Student: The target is ribonuclease VapC from an unclassified Sphingomonas: MIVIADASSVGTFLIPDESGAFAEFARLVCRSTPIHVPSIWSAEVANLLRTAYRRGRINDAEMQDAVAIAETMLSAVQIEPDPSIGAILDHALRTGLSAYDASYALLAARLNAPLLTADGPLRRAAQTLGLKVLTP

The starting nanobody, numbered sequentially along its chain, is: QVQLVESGGGLVQPGGSLRLSCVDSRSIPKSQSKNWYRQAPGKERELVAALLMDDYTYYADSVKGRFTISRDNAKNTVYLQMRDLKPEDTAVYYCNLILPNPFAEDPWGQGTQVTVSS

Folding the sequences together gives this model.
């Protein structure tokens, strides 16, 4: 089984103050299944860490630890080709998603693969589209 | 160092039941989350069930409604109750912790063999 994981799902185990059943579930999924991502994934993960650092949620040492885990994950994920700019835009407009959330939804649809996300709007849009969303 | 020991496997007929046990030999926090994987011959290891924080549970679609994960904190044991077993459930079953770093190297135990023969 292939799984599409967005940056929000990975953030639940990269940021130490994140906890709960979903964070444990995200760790499980990322350990136990092949993860495929769109090309924007690494930049989104970096921005998630940057935001956490600027807000004081992680210190220098915690950021370095999170980057090490994220780099290990980056070496293991399959980065998939993006659809055309027009396809991403059309999907984003039809669904109300951001272009980057639309990229995850389009990839999940193309691969007929379930989506792992901590983002409520993306989860709801995916369910409306008939995509499988992994939940505990 | 954590050491988990699986037991309770065996040979059963289709439609039968087994209960697998995962015993943690450490002095364990009773709420520590555990999960079950299986590996069939010639296939990759797959996640089967998990017992998560706050007693949330996860089941793979292939086992949902047939398998139940539970714990007995007094015995430091997590169980996988398997009902309505099918030939496709034939595999070695492993239990493991949910690690803070999901990509850390973590050796698998011996596992316990479940064989469902027609």
């Amino acid at each position: 089984m292939i799984v599409i994981a967005d940056a929000s799902s990975v953030g639940t185990f990269l940021i130490p103050d994140e906890s709960g059943a979903f964070a444990e579930f995200a760790r499980l999924v990322c350990r136990s299944t092949p993860i495929h991502v769109p090309s924007i994934w690494s930049a989104e993960v970096a921005n998630l860490l940057r935001t956490a650092y600027r807000r004081g949620r992680i210190n220098d040492a915690e950021m370095q630890d999170a980057v090490a885990i994220a780099e290990t994950m980056l070496s293991a994920v399959q980065i998939e080709p993006d659809p055309s700019i027009g396809a991403i835009l059309d999907h984003a407009l039809r669904t109300g998603l951001s272009a980057y959330d639309a990229s995850y939804a389009l990839l999940a649809a193309r691969l007929n693969a379930p989506l792992l996300t901590a983002d409520g709007p993306l989860r709801r849009a995916a369910q409306t589209l008939g995509l499988k969303v992994l939940t505990p | 160092q954590v050491q988990l020991v699986e037991s309770g496997g065996g040979l059963v007929q289709p439609g039968g039941s087994l209960r697998l046990s995962c015993v943690d030999s450490r002095s364990i926090p009773k709420s520590q989350s555990k999960n079950w994987y299986r590996q069939a011959p010639g296939k990759e290891r797959e996640l089967v069930a998990a017992l998560l924080m706050d007693d949330y549970t996860y089941y793979a679609d292939s086992v949902k409604g047939r398998f139940t994960i539970s714990r007995d904190n007094a015995k430091n044991t997590v169980y996988l109750q398997m009902r309505d077993l099918k030939p496709e459930d034939t595999a070695v079953y492993y239990c493991n912790l949910i690690l803070p770093n999901p990509f850390a190297e973590d050796p698998w135990g011996q596992g316990t063999q479940v064989t469902v023969s027609s």

Tutor: However plausible, the structures and binding effects here are only predictions, computed rather than measured.

Student: The first round gives the binder arginine in place of Ser33 and asparagine in place of Phe103. How well does it bind?

Tutor: Probably far less well, with no reliable pose. In the starting design, our baseline, Ser33 in CDR1 hydrogen-bonds to the target's Glu24, while Phe103 in CDR3 rests on its Ile69, Thr72 and Met73. Arginine may be too bulky, and asparagine too polar for that greasy patch.

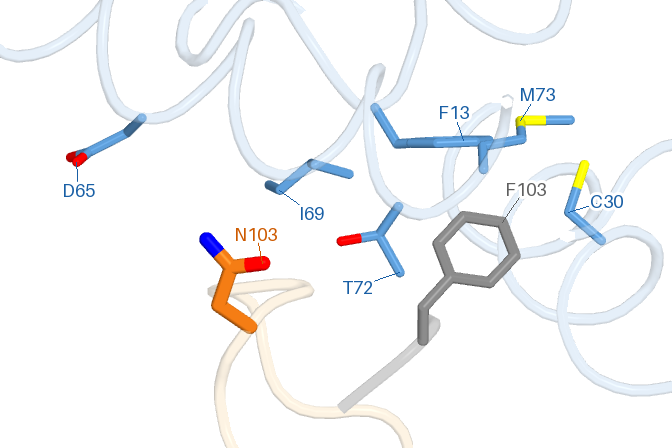
Asparagine in place of Phe103, overlaid on the earlier pose near Ile69, Thr72 and Met73, with the old side chain gray, the new orange and target residues blue. Throughout, dashed lines are the polar contacts of just the one model drawn; the discussion ignores those that don't recur across predictions.

Student: How do threonine in place of Ser33 and tyrosine in place of Ile98 alter recognition?

Tutor: Predicted recognition worsens sharply, and the binder's placement becomes uncertain. Ile98 in CDR3 lies against the target's helical Glu24, Arg27 and Leu28, where a ring may not fit. Threonine keeps a hydroxyl, but its extra methyl could also crowd Glu24.

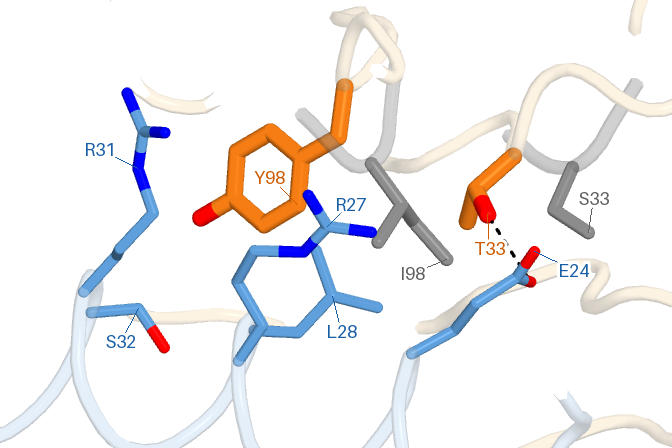
Threonine in place of Ser33 and tyrosine in place of Ile98, with target Glu24, Arg27 and Leu28.

Student: Is complex formation favoured by proline in place of Met53 and glycine in place of Phe103?

Tutor: It is strongly disfavoured in the prediction, which finds no dependable arrangement. Met53 in CDR2 touches the target's Gly20 and Glu24, hydrogen-bonding to Glu24 through its backbone. Proline has no amide hydrogen to donate, and glycine removes the ring at 103, so both ends of the interface may suffer.

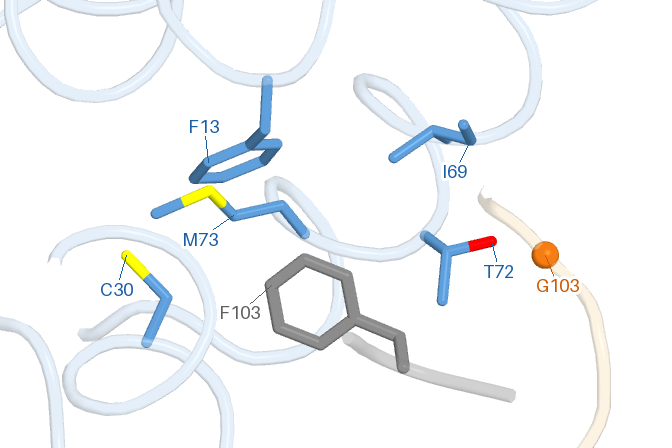
Glycine in place of Phe103, overlaid on the earlier pose near target Ile69, Thr72 and Met73.

Student: What about binding with tyrosine in place of Asn96 and valine in place of Ile98?

Tutor: It is probably much weaker, and no convincing complex emerges. Asn96 in CDR3 has no steady target contact, so the contacts cannot explain its part. Valine is shorter than isoleucine and may leave a gap against the target's Leu28.

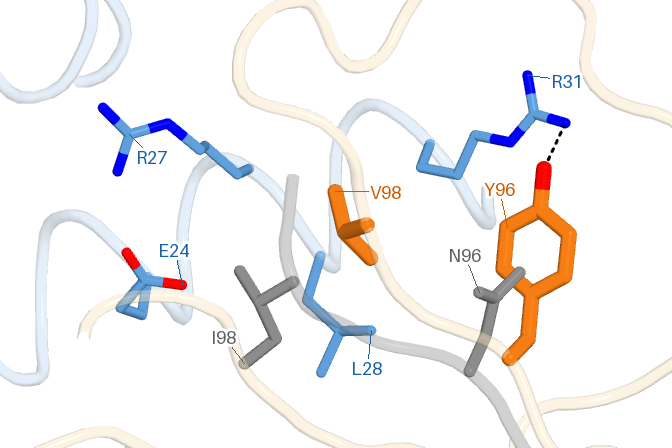
Tyrosine in place of Asn96 and valine in place of Ile98, with target Glu24, Arg27 and Leu28.

Student: How does recognition respond to glutamate in place of both Ser33 and Tyr58?

Tutor: It is expected to deteriorate badly, leaving the pose unresolved. Glutamate at 33 would bring a negative charge beside the target's Glu24. At 58, in CDR2, it would replace an aromatic contact with the target's Phe25 by a charge that is costly to bury.

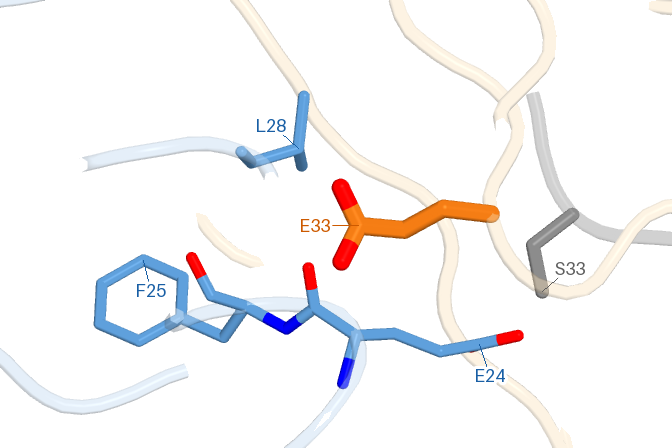
Glutamate in place of Ser33, overlaid on the earlier pose near target Glu24, Phe25 and Leu28.

Student: Does glutamine in place of both Met53 and Phe103 favour the complex?

Tutor: The model disfavours it heavily and cannot place the binder reliably. Glutamine is about as long as methionine and could keep the backbone bond to the target's Glu24. It is polar, though, and probably replaces the nonpolar contacts of either residue poorly.

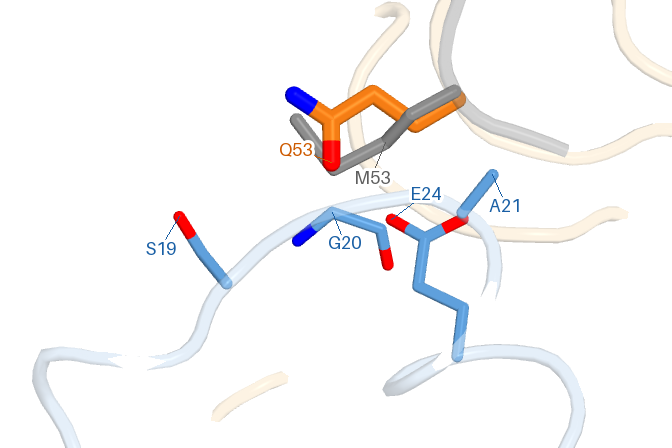
Glutamine in place of Met53, with target Gly20, Ala21 and Glu24.

Student: With asparagine in place of Tyr58 and phenylalanine in place of Pro102, how well does it bind?

Tutor: Probably far worse, without a trustworthy pose. Pro102 in CDR3 nestles against the target's Phe13, Arg27 and Arg31, with a backbone hydrogen bond to Arg31. Losing its rigidity may unsettle the loop, while asparagine offers the target's Phe25 little surface.

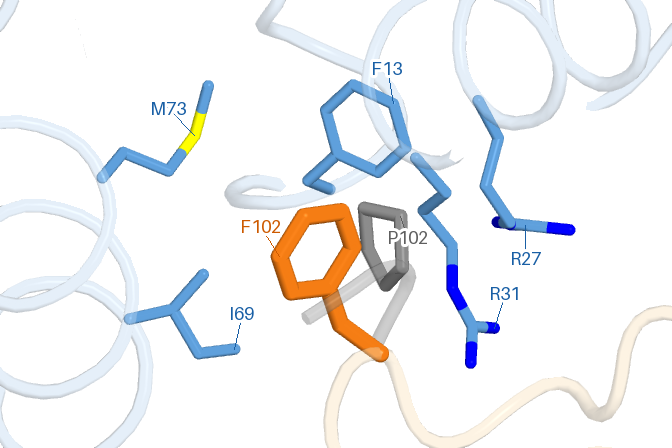
Phenylalanine in place of Pro102, with target Phe13, Arg27 and Arg31.

Student: What do glycine in place of Ser33 and lysine in place of Tyr56 do to recognition?

Tutor: Predicted recognition improves, and this becomes the baseline. Gly33 bonds to the target's Glu24 through its backbone, and CDR2 position 56 trades the target's Ala21 for Pro136. The binder's Leu47, Ala50 and Met53 gain contacts with Ser32, Leu28 and Ala21 respectively, although its Leu52 leaves Ala21 and its Pro100 loses a backbone bond to Arg27. Glycine may let the helix settle closer, but neither mutation can take the credit alone.

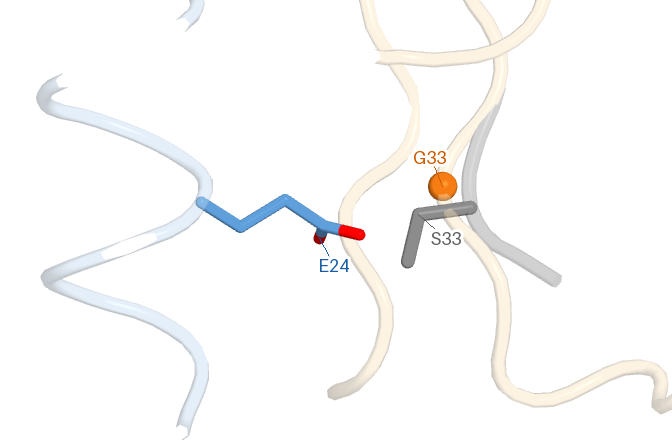
Glycine in place of Ser33, with target Glu24.

Student: Is the complex favoured by alanine in place of Gly33 and valine in place of Asn101?

Tutor: It is computed to be strongly disfavoured, with no settled pose. Even a methyl might disturb the backbone approach to the target's Glu24, although serine is accommodated in the starting design. Asn101 in CDR3 touches the target's Ile69, which should suit valine, so the contacts offer no clear explanation.

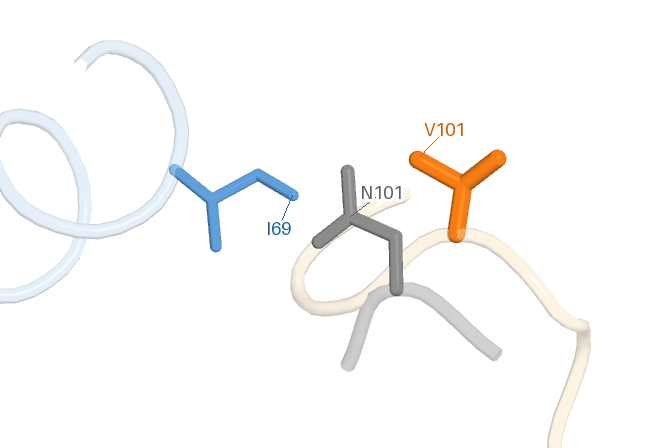
Valine in place of Asn101, with target Ile69.

Student: How is binding after proline in place of Leu99 and glycine in place of Phe103?

Tutor: Probably weaker than the baseline. Like leucine, Pro99 in CDR3 touches the target's Arg31 and forms a backbone bond to Arg27. Gly103, however, only grazes Arg31, abandoning Cys30, Ile69, Thr72 and Met73. New hydrogen bonds from the binder's Tyr37 to Ser32 and Pro100 to Arg27 apparently cannot offset that and the reduced contact with Leu28.

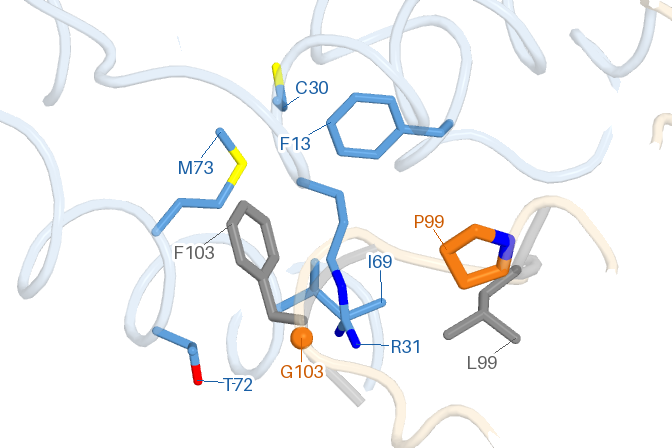
Proline in place of Leu99 and glycine in place of Phe103, with target Cys30, Arg31, Ile69, Thr72 and Met73.

Student: How do valine in place of Ile98 and tryptophan in place of Phe103 affect recognition?

Tutor: Modelled recognition falls steeply, and the docking is uncertain. Tryptophan is aromatic but may be too broad for the site between the target's Cys30 and Met73. Valine at 98 features in an earlier large drop too, so tryptophan need not be responsible.

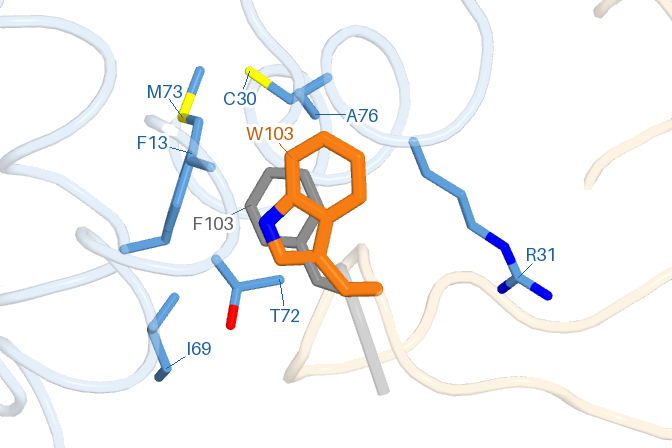
Tryptophan in place of Phe103, with target Cys30, Ile69, Thr72 and Met73.

Student: Do proline in place of Met53 and serine in place of Phe103 favour association?

Tutor: They are predicted to disfavour it greatly, giving no credible pose. Proline again threatens the backbone bond to the target's Glu24, and little serine cannot cover the surface that phenylalanine does.

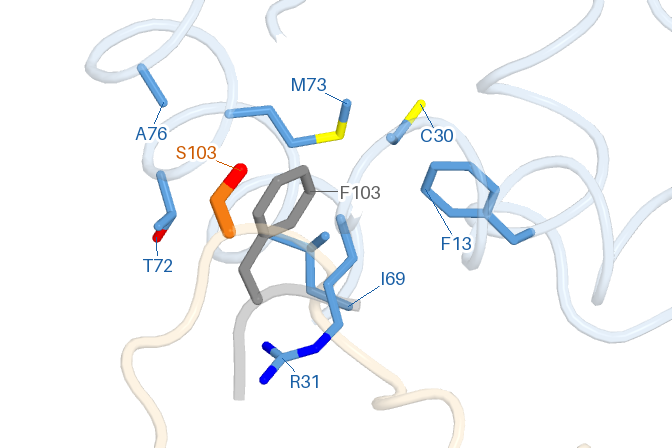
Serine in place of Phe103, with target Cys30, Ile69, Thr72 and Met73.

Student: How well does it bind with leucine in place of Ala50 and glycine in place of Thr57?

Tutor: Probably much less well, and its position is unclear. Both mutations lie in CDR2. Ala50 already meets the target's Leu28, so leucine may collide with it. Thr57 only brushes the target's Pro136, but glycine could loosen the binder's backbone there.

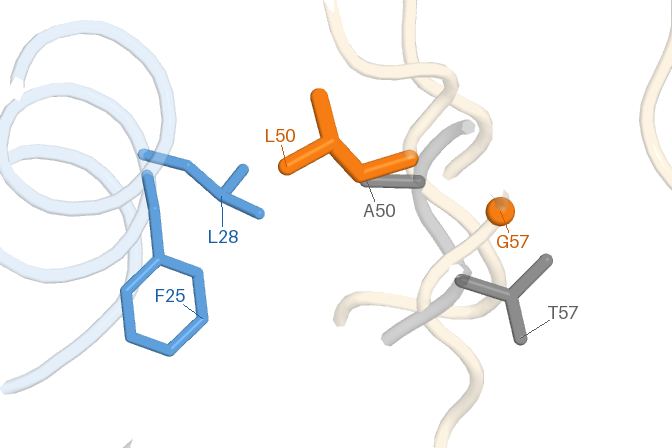
Leucine in place of Ala50 and glycine in place of Thr57, with target Phe25 and Leu28.

Student: How does recognition change with histidine in place of Ile98 and tyrosine in place of Pro102?

Tutor: It worsens greatly in the prediction. His98 still touches the target's Glu24 and Leu28 and adds a hydrogen bond to Arg27, while Tyr102 extends to Ile69 and Met73. Yet the backbone bonds from binder position 102 to Arg31 and from Gly33 to Glu24 vanish, as does Ala50's contact with Leu28. The larger side chains seem to gain reach at the expense of close fit.

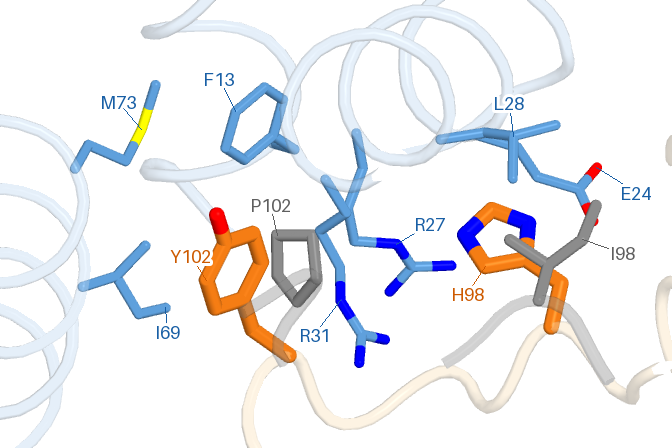
Histidine in place of Ile98 and tyrosine in place of Pro102, with the old binder overlaid on the new pose near target Glu24, Arg27, Leu28 and Arg31.

Student: Is complex formation helped by methionine in place of Asp54 and isoleucine in place of Phe103?

Tutor: The model finds it strongly disfavoured and yields no firm pose. Asp54 in CDR2 touches the target's Ala21 and may also help shape its own loop. Isoleucine keeps 103 hydrophobic, but its branched shape may substitute poorly for a flat ring.

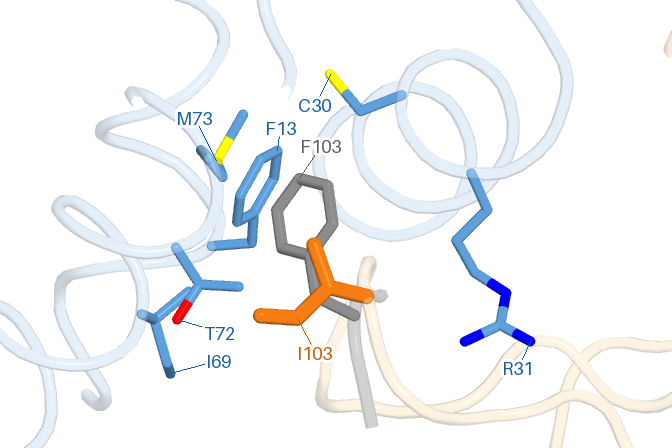
Isoleucine in place of Phe103, with target Cys30, Ile69, Thr72 and Met73.

Student: After valine in place of Asn35 and tyrosine in place of Phe103, how well does it bind?

Tutor: Probably better, and both mutations enter the baseline. Val35 in CDR1 keeps the contact with the target's Leu28, now with matching nonpolar chemistry. Tyr103 gives up Ile69 but stays against Cys30, Thr72 and Met73, adding a hydrogen bond to the Cys30 backbone. In the binder's framework, Tyr37 gains a hydrogen bond to Ser32 while Leu47 leaves Leu28. Either mutation could account for the gain.

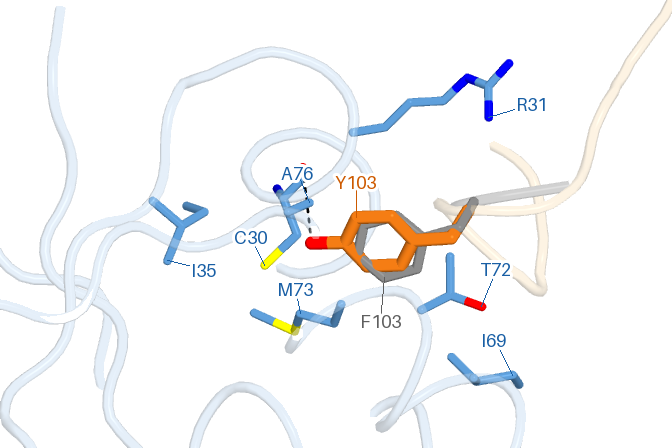
Tyrosine in place of Phe103, with target Cys30, Thr72 and Met73.

Student: What happens to recognition with proline in place of Met53 and alanine in place of Tyr103?

Tutor: It is predicted to worsen sharply. Pro53 still touches the target's Gly20, Ala21 and Glu24, but its backbone bond to Glu24 disappears, as does Gly33's. Ala103 reaches only Thr72, losing Cys30 and Met73. Proximity alone apparently cannot replace those bonds and the ring.

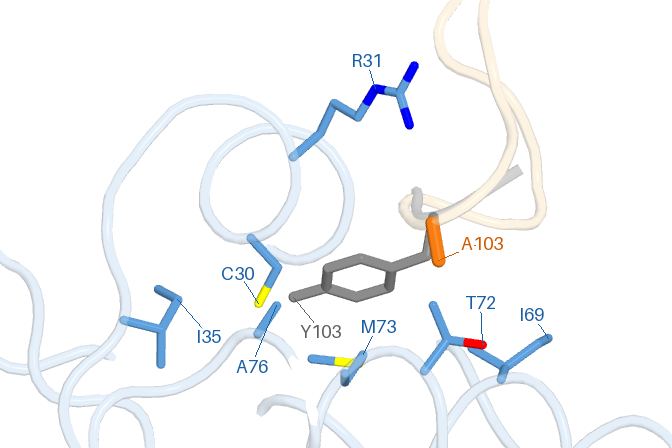
Alanine in place of Tyr103, with target Cys30, Thr72 and Met73.

Student: Which design comes out best overall?

Tutor: The one with Gly33, Val35, Lys56 and Tyr103. It is predicted to bind better than the start, with moderate confidence in its interface.

Its sequence is: QVQLVESGGGLVQPGGSLRLSCVDSRSIPKSQGKVWYRQAPGKERELVAALLMDDKTYYADSVKGRFTISRDNAKNTVYLQMRDLKPEDTAVYYCNLILPNPYAEDPWGQGTQVTVSS

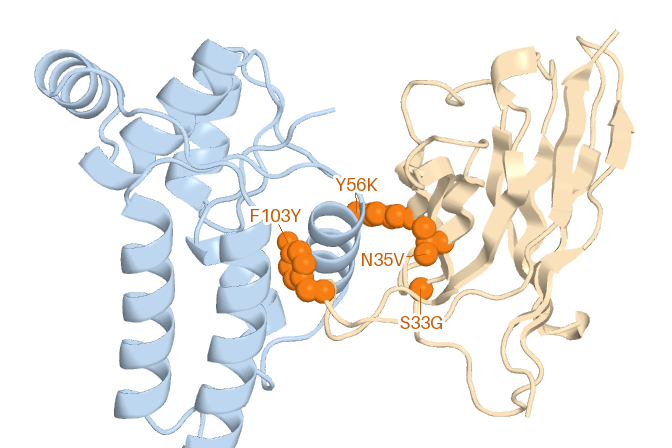
The whole final complex, with the target pale blue, the binder pale orange and side chains that differ from the start as orange spheres.

Student: So what does this target want from a binder?

Tutor: The predictions favour a close fit along the target's helix from Ala21 to Ser32. Binder backbone bonds anchor it: Gly33 and Met53 to Glu24, Leu99 to Arg27, and Pro102 and Ala104 to Arg31. Compact nonpolar side chains at binder positions 35, 50 and 98 surround the target's Leu28, while Leu52 and Tyr58 cover its Phe25. At 103, they favour phenylalanine or tyrosine against the target's Thr72 and Met73, with tyrosine also bonding to the Cys30 backbone.

They argue against proline at 53, bulk or charge at 33, a larger residue at 50, replacing Ile98 or Pro102, and losing the rings at 58 and 103. Because every mutation comes paired with another, each of these preferences remains an inference.